Mutating a nanobody against a colicin D immunity protein domain

The target is a colicin D immunity protein domain-containing protein, possibly just one domain of it: MNQEKVKRILLGQIREYLDGEITKEEYEAMAEPFYSQYCHLIIETSFYKIFSETIPDCCIINVDEPGNEIEKERDFRKILTETYIRLKEVL

The starting nanobody, numbered sequentially along the chain: QVQLVESGGGPVEAGGSLRLSCAASGRTLSKYSIAWFRQAPGKEREFLSVLPAFSSGASIADSVKGRFTMSRDPAKITVYLQMNGLKPEDTAVYYCAAAIGFSSRGAEDESYYDDWGQGTQVTVSS

Here is the predicted structure of the unmutated complex.
Amino acid sequence: MNQEKVKRILLGQIREYLDGEITKEEYEAMAEPFYSQYCHLIIETSFYKIFSETIPDCCIINVDEPGNEIEKERDFRKILTETYIRLKEVL
Amino acid sequence: QVQLVESGGGPVEAGGSLRLSCAASGRTLSKYSIAWFRQAPGKEREFLSVLPAFSSGASIADSVKGRFTMSRDPAKITVYLQMNGLKPEDTAVYYCAAAIGFSSRGAEDESYYDDWGQGTQVTVSS
Repeated sequence: MNQEKVKRILLGQIREYLDGEITKEEYEAMAEPFYSQYCHLIIETSFYKIFSETIPDCCIINVDEPGNEIEKERDFRKILTETYIRLKEVL
Repeated sequence: QVQLVESGGGPVEAGGSLRLSCAASGRTLSKYSIAWFRQAPGKEREFLSVLPAFSSGASIADSVKGRFTMSRDPAKITVYLQMNGLKPEDTAVYYCAAAIGFSSRGAEDESYYDDWGQGTQVTVSS
């Protein structure tokens, strides 16, 4: 596992969710262990700065926030789409 | 939908400082881009600043750069506008506005924002 491969896998997991290949719950369950295990390989990169600043907090807010689940997932998808674009730009 | 409440406005002498607050009812503002606008009597609403979602770095309009700064409290439930070196021409109603996400390229346009506070009056005397 190297820095380039870690970035591609993290980006690919977001893509799988956005394309509807996995559910939000499946994404969160898959992404958190992988990120925890391998984030040390990317820690000094712009990719890590963007990912770490956004994705963990977005997941926590989505689980903990009260409200309509359809609207919450819509907000979650909007933020992940925007983050995906930013991450691609610094890949 | 988020309900925003501004506070901290009021009278101040020229050269003075004020800190405005923008908060939602017990909800974090982390997933929102929060902007400040103002409207002086007889003028159009003017963009002042935006703090993008999940970011600690704000963009400040050139007209107030160096005098106004924006921040978020550690619990991320309140966003502040710190205003220093106030002038009579800063007299206006100040509004905070919110949108989901962090795209800042359209952030100066009022139509980007879905949710608005009721405004707080700032009056700067000479």

All structures and binding changes here are computed predictions, not observations.

With I100->V in CDR3, predicted binding rises. Like isoleucine, valine packs against the target's D75, K78 and I79 and keeps a backbone hydrogen bond to K78, while the binder's framework K76 loses its salt bridge to target D57. These contacts don't explain the gain, but the mutant becomes the reference.

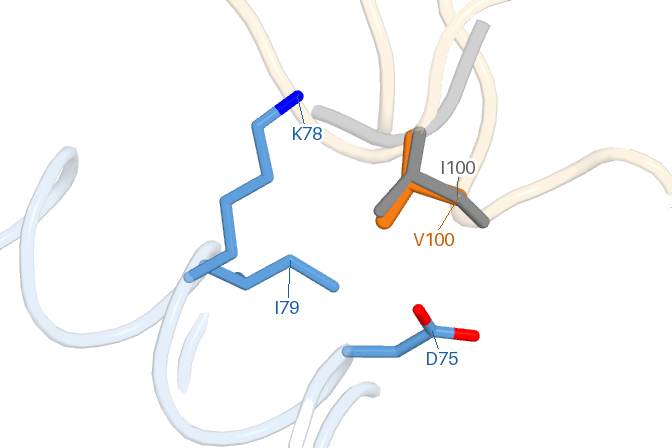
I100->V beside target D75, K78 and I79, with the old side chain gray, the new one orange and target residues blue. These views use one predicted model apiece and draw its polar contacts as dashes; only those that persist from model to model count as bonds in the text.

The interaction made by the CDR3 mutant F102->Y is predicted to weaken against the reference. Phenylalanine lies against target T54, E82, T83 and R86, whereas tyrosine keeps only the backbone hydrogen bond to E82. The lost packing probably accounts for the drop, and the reference stands.

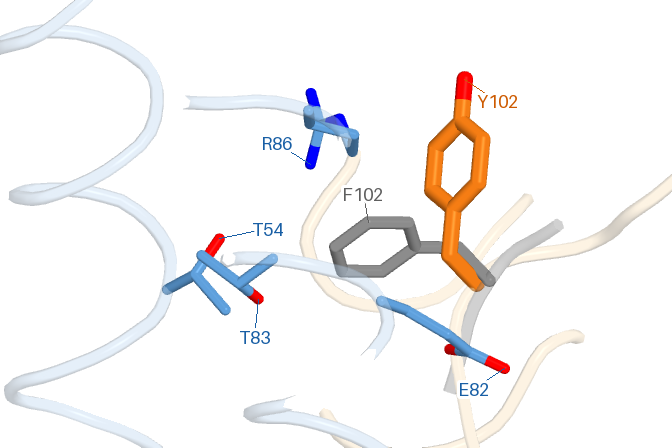
F102->Y with target T54, E82, T83 and R86.

Bearing S30->R and F102->Y, the nanobody is predicted to bind more strongly. In CDR1, serine only grazes target I61, but arginine packs on it and reaches D57 for a salt bridge. Y102 keeps its backbone bond and this time rests on target R86, while the binder's Y112 gains packing and a hydrogen bond with E82. Since tyrosine alone was unfavorable, the arginine appears to make the difference, at least in this pairing. Both mutations go forward.

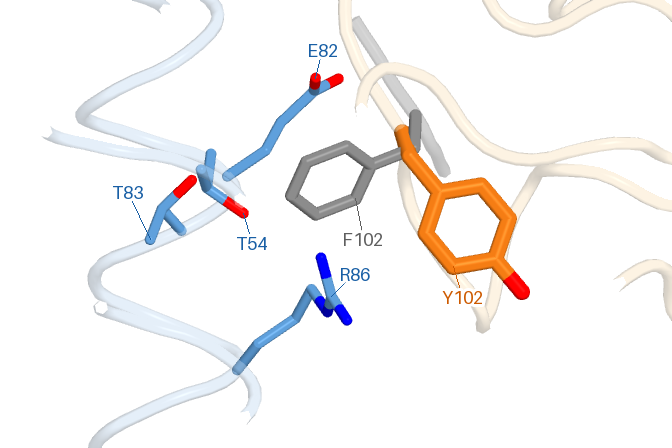
F102->Y with target T54, E82, T83 and R86.

The CDR1 pair R30->S and K31->Y hurts predicted binding badly. It removes the arginine's contacts with target D57 and I61 and the lysine's salt bridges to E65 and D75, and the mutant has no reliable placement. Stripping two positive charges from an acidic surface is a plausible cause, though their shares can't be separated. Neither change is kept.

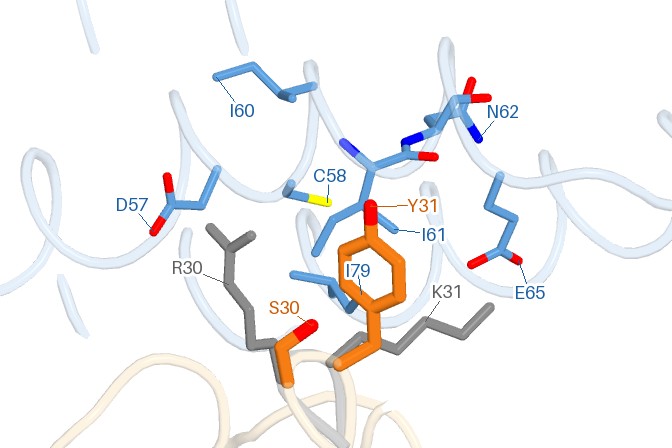
R30->S and K31->Y laid onto the earlier pose, with target D57, I61, E65 and neighbors.

With P52->K in CDR2, modelled binding goes up. Neither residue touches the target steadily, and the binder's nearby F54 actually loses its packing on target I61. A change in loop shape or added positive charge might help, but the contacts offer no explanation. This is the new reference.

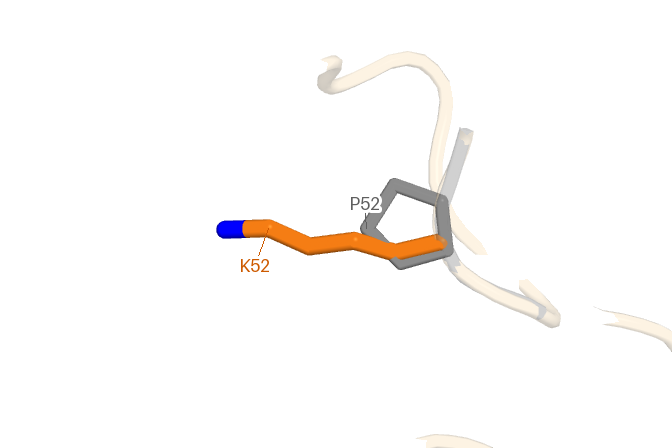
P52->K, with no target residue close enough to draw.

The interaction made by the R27->G, G57->T mutant gains predicted strength over the reference. Position 27 in CDR1 gives up a salt bridge to target E65, and position 57 in CDR2 makes no steady contact before or after. However, the binder's T28 now hydrogen-bonds to E65 and packs on I61, and its F54 regains I61. Glycine may let CDR1 settle differently, although neither mutation is tested alone. Both are retained.

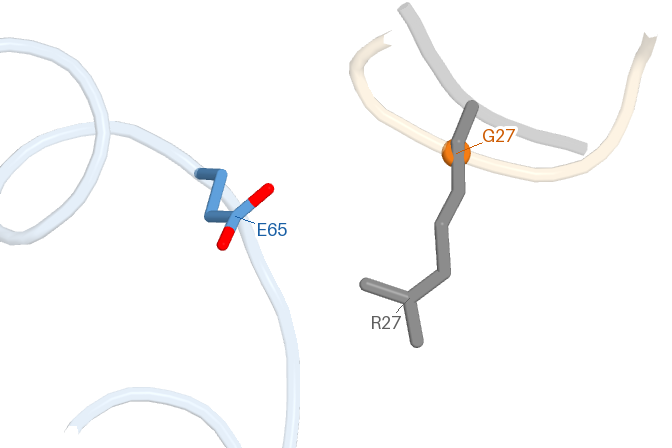
R27->G with target E65.

Carrying K31->S and Y102->F, the nanobody is expected to bind far less strongly. Serine is too short and uncharged to reproduce the lysine's bridges to target E65 and D75, and phenylalanine removes the hydroxyl from the ring beside R86. No trustworthy pose emerges, so new contacts can't be read and either change could be responsible. The reference is unchanged.

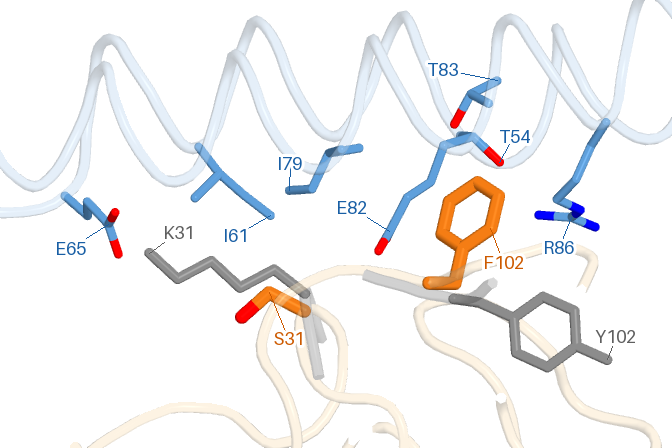
K31->S and Y102->F laid onto the earlier pose, with target E65, E82, R86 and neighbors.

R105->V in CDR3 neither clearly helps nor hurts predicted binding. Arginine forms a salt bridge with target E89, which valine merely brushes. That bridge seems to add little, perhaps because water competes for both charges. The reference keeps R105.

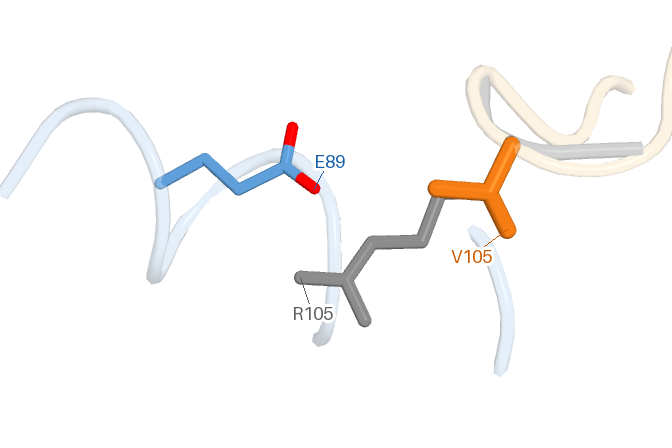
R105->V with target E89.

With Y102->G and R105->W in place, computed binding falls sharply. Glycine preserves the backbone bond to target E82 but has no ring to lay on R86, and tryptophan trades the E89 bridge for no steady contact. The binder's V100 gains packing on K78, but hydrogen bonds disappear from its T28 to E65, S104 to E89 and Y112 to E82. Since valine was tolerated at 105, the missing ring is the likelier culprit, though tryptophan's bulk could contribute. The pair is discarded.

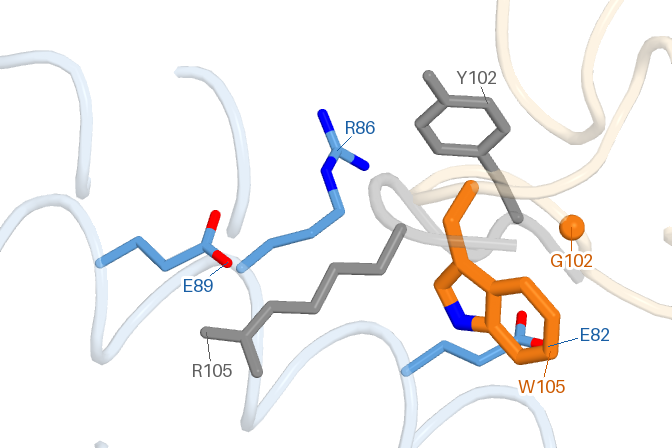
Y102->G and R105->W with target E82, R86 and E89.

The interaction made by the R30->E, F54->M mutant is predicted to be much weaker than the reference's, and its pose is uncertain. In the reference, R30 packs on target I61 but no longer bridges to D57, and the CDR2 ring of F54 covers target T54, D57, C58, I61 and I79. Glutamate brings negative charge toward an acidic surface, and flexible methionine may fill that patch less well than a flat ring. Either could explain the loss, and neither goes forward.

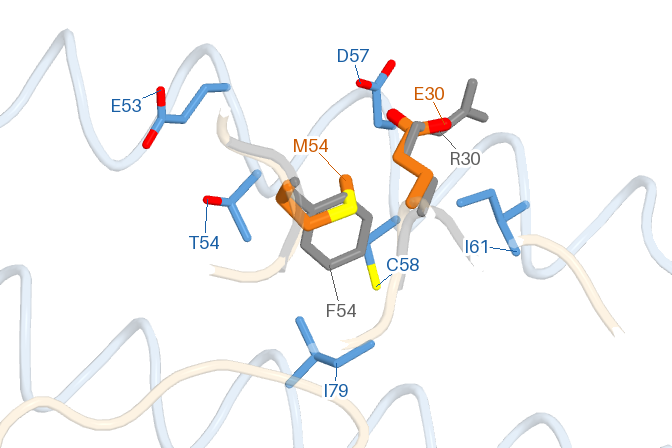
R30->E and F54->M laid onto the earlier pose, with target T54, D57, C58, I61, I79 and E53.

Bearing Y102->F alone, the nanobody binds much less strongly in the prediction. Phenylalanine keeps the backbone bond and recovers its wider packing on target T54, E82, T83 and R86. Yet the binder's S103 comes off E82, and its T28 and S104 lose their hydrogen bonds to E65 and E89. Phenylalanine was preferred earlier, so the better ring evidently depends on the surrounding sequence. Tyrosine stays.

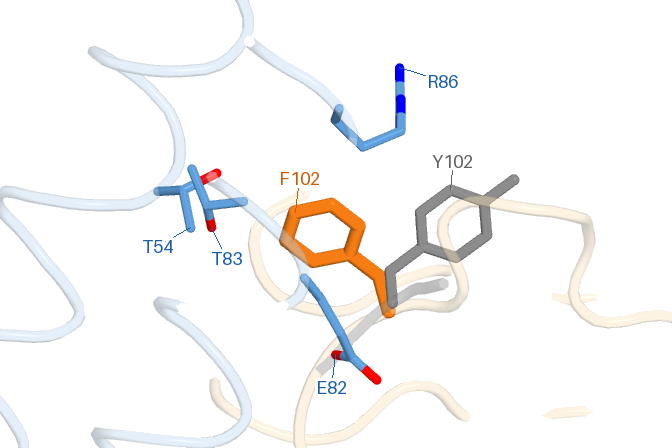
Y102->F with target T54, E82, T83 and R86.

Combining R30->D and Y102->R does considerable harm to predicted binding, and the nanobody adopts a different pose. Aspartate loses the packing on target I61, while R102 leaves E82 and R86 and only skims target Y35, S36 and P56. Each new charge would face a like charge in the old pose, near D57 and R86 respectively, which may drive the move. The reference holds.

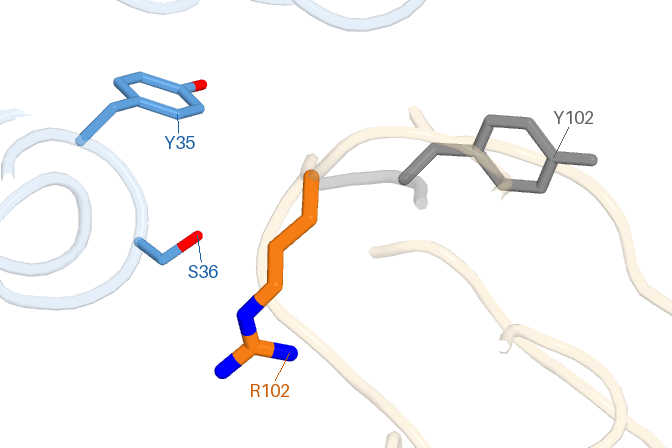
Y102->R with target Y35 and S36, the old binder laid onto the new pose.

With K31->T in place, predicted binding drops steeply, and no dependable pose is found. Short, neutral threonine cannot replace the lysine's salt bridges to target E65 and D75. This single mutation shows that losing the lysine can be enough to undo the modelled complex, consistent with the tyrosine and serine mutants. K31 stays.

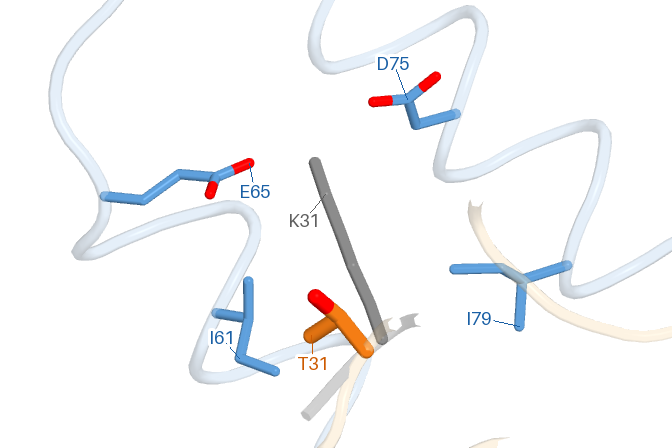
K31->T laid onto the earlier pose, with target I61, E65, D75 and I79.

The interaction made by the T28->I, S55->T mutant loses a great deal of predicted strength. In CDR1, isoleucine packs on target I61 and E65 but lacks the hydroxyl that bonded to E65. In CDR2, T55 packs on target E53, which serine hardly reached, and elsewhere the binder's S104 loses its bond to E89. The added packing apparently fails to make up for the hydrogen bonds, though the blame can't be assigned to one mutation. Both are dropped.

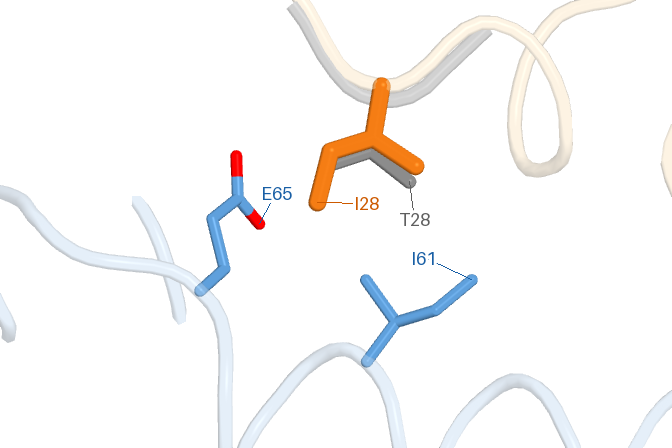
T28->I with target I61 and E65.

Bearing V100->M and R105->N, the nanobody is predicted to bind far more weakly, with no convincing placement. V100 had packed on target D75 and I79 with its backbone bonded to K78, and R105 had bridged to E89. Because that bridge seemed dispensable, suspicion falls on the longer, unbranched methionine, though it is never tested alone. The reference remains.

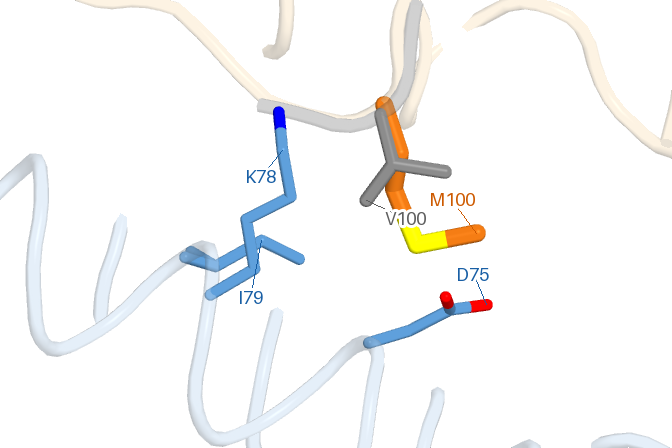
V100->M laid onto the earlier pose, with target D75, K78 and I79.

The CDR3 pair G101->N and Y112->S severely hurts predicted binding and leaves the pose unresolved. G101 lies just against target I79 and E82, where a side chain may not fit. Y112 hydrogen-bonds to K78 and E82 and packs on E82, contacts that serine is probably too short to keep. Either change could be at fault, and neither is adopted.

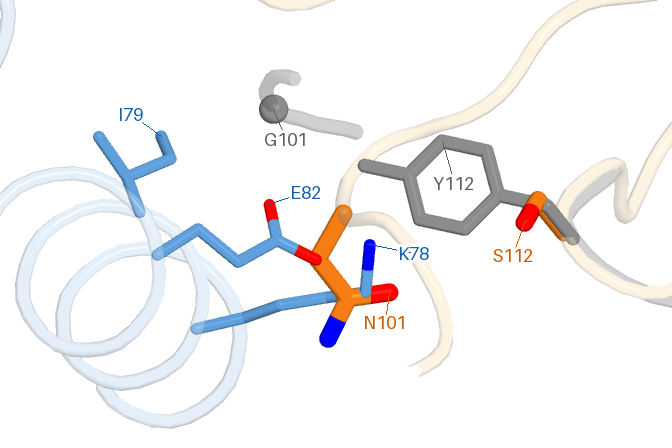
G101->N and Y112->S laid onto the earlier pose, with target K78, I79 and E82.

The best design overall carries R27->G, S30->R, P52->K, G57->T, I100->V and F102->Y. It has a confidently modelled interface and is predicted to bind far better than the start.

Its sequence is: QVQLVESGGGPVEAGGSLRLSCAASGGTLRKYSIAWFRQAPGKEREFLSVLKAFSSTASIADSVKGRFTMSRDPAKITVYLQMNGLKPEDTAVYYCAAAVGYSSRGAEDESYYDDWGQGTQVTVSS

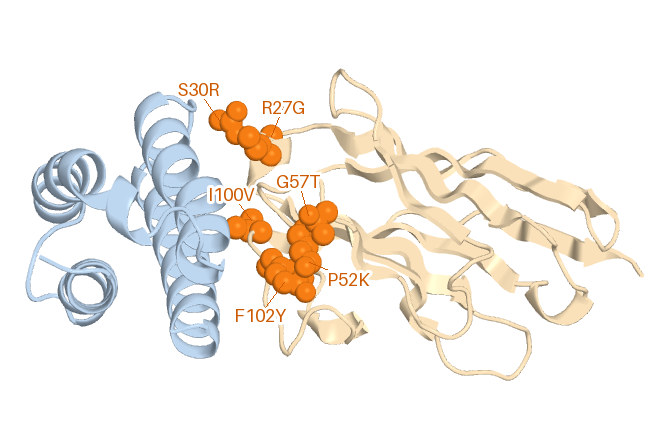
The final complex, with the target pale blue, the binder pale orange and side chains that differ from the start as orange spheres.

The predictions favor a binder that meets this acidic, largely helical surface with well-placed positive charge and hydroxyls around a hydrophobic contact. The clearest requirement is lysine at binder position 31, bridging target E65 and D75. Beside it, they favor arginine at 30 against I61 and threonine at 28 bonding to E65, while the binder's F54 supplies an aromatic ring over target T54, D57, C58, I61 and I79. Support for these three comes from paired mutations, as does that for G27 and T57; K52 is favored on its own without steady contact.

In CDR3, the predictions favor compact, branched valine at 100 against target D75 and I79, glycine at 101, and tyrosine at 102 against R86, provided the other retained mutations are present. The hydroxyls of the binder's S104 and Y112 suit target E89 and the K78/E82 pair, whereas position 105 tolerates valine in place of its charge. The changes to avoid are replacing K31 with a neutral residue and, on less direct evidence, placing acids at 30, removing the rings at 54, 102 or 112, enlarging 100 or 101, and trading hydrogen bonds for extra packing.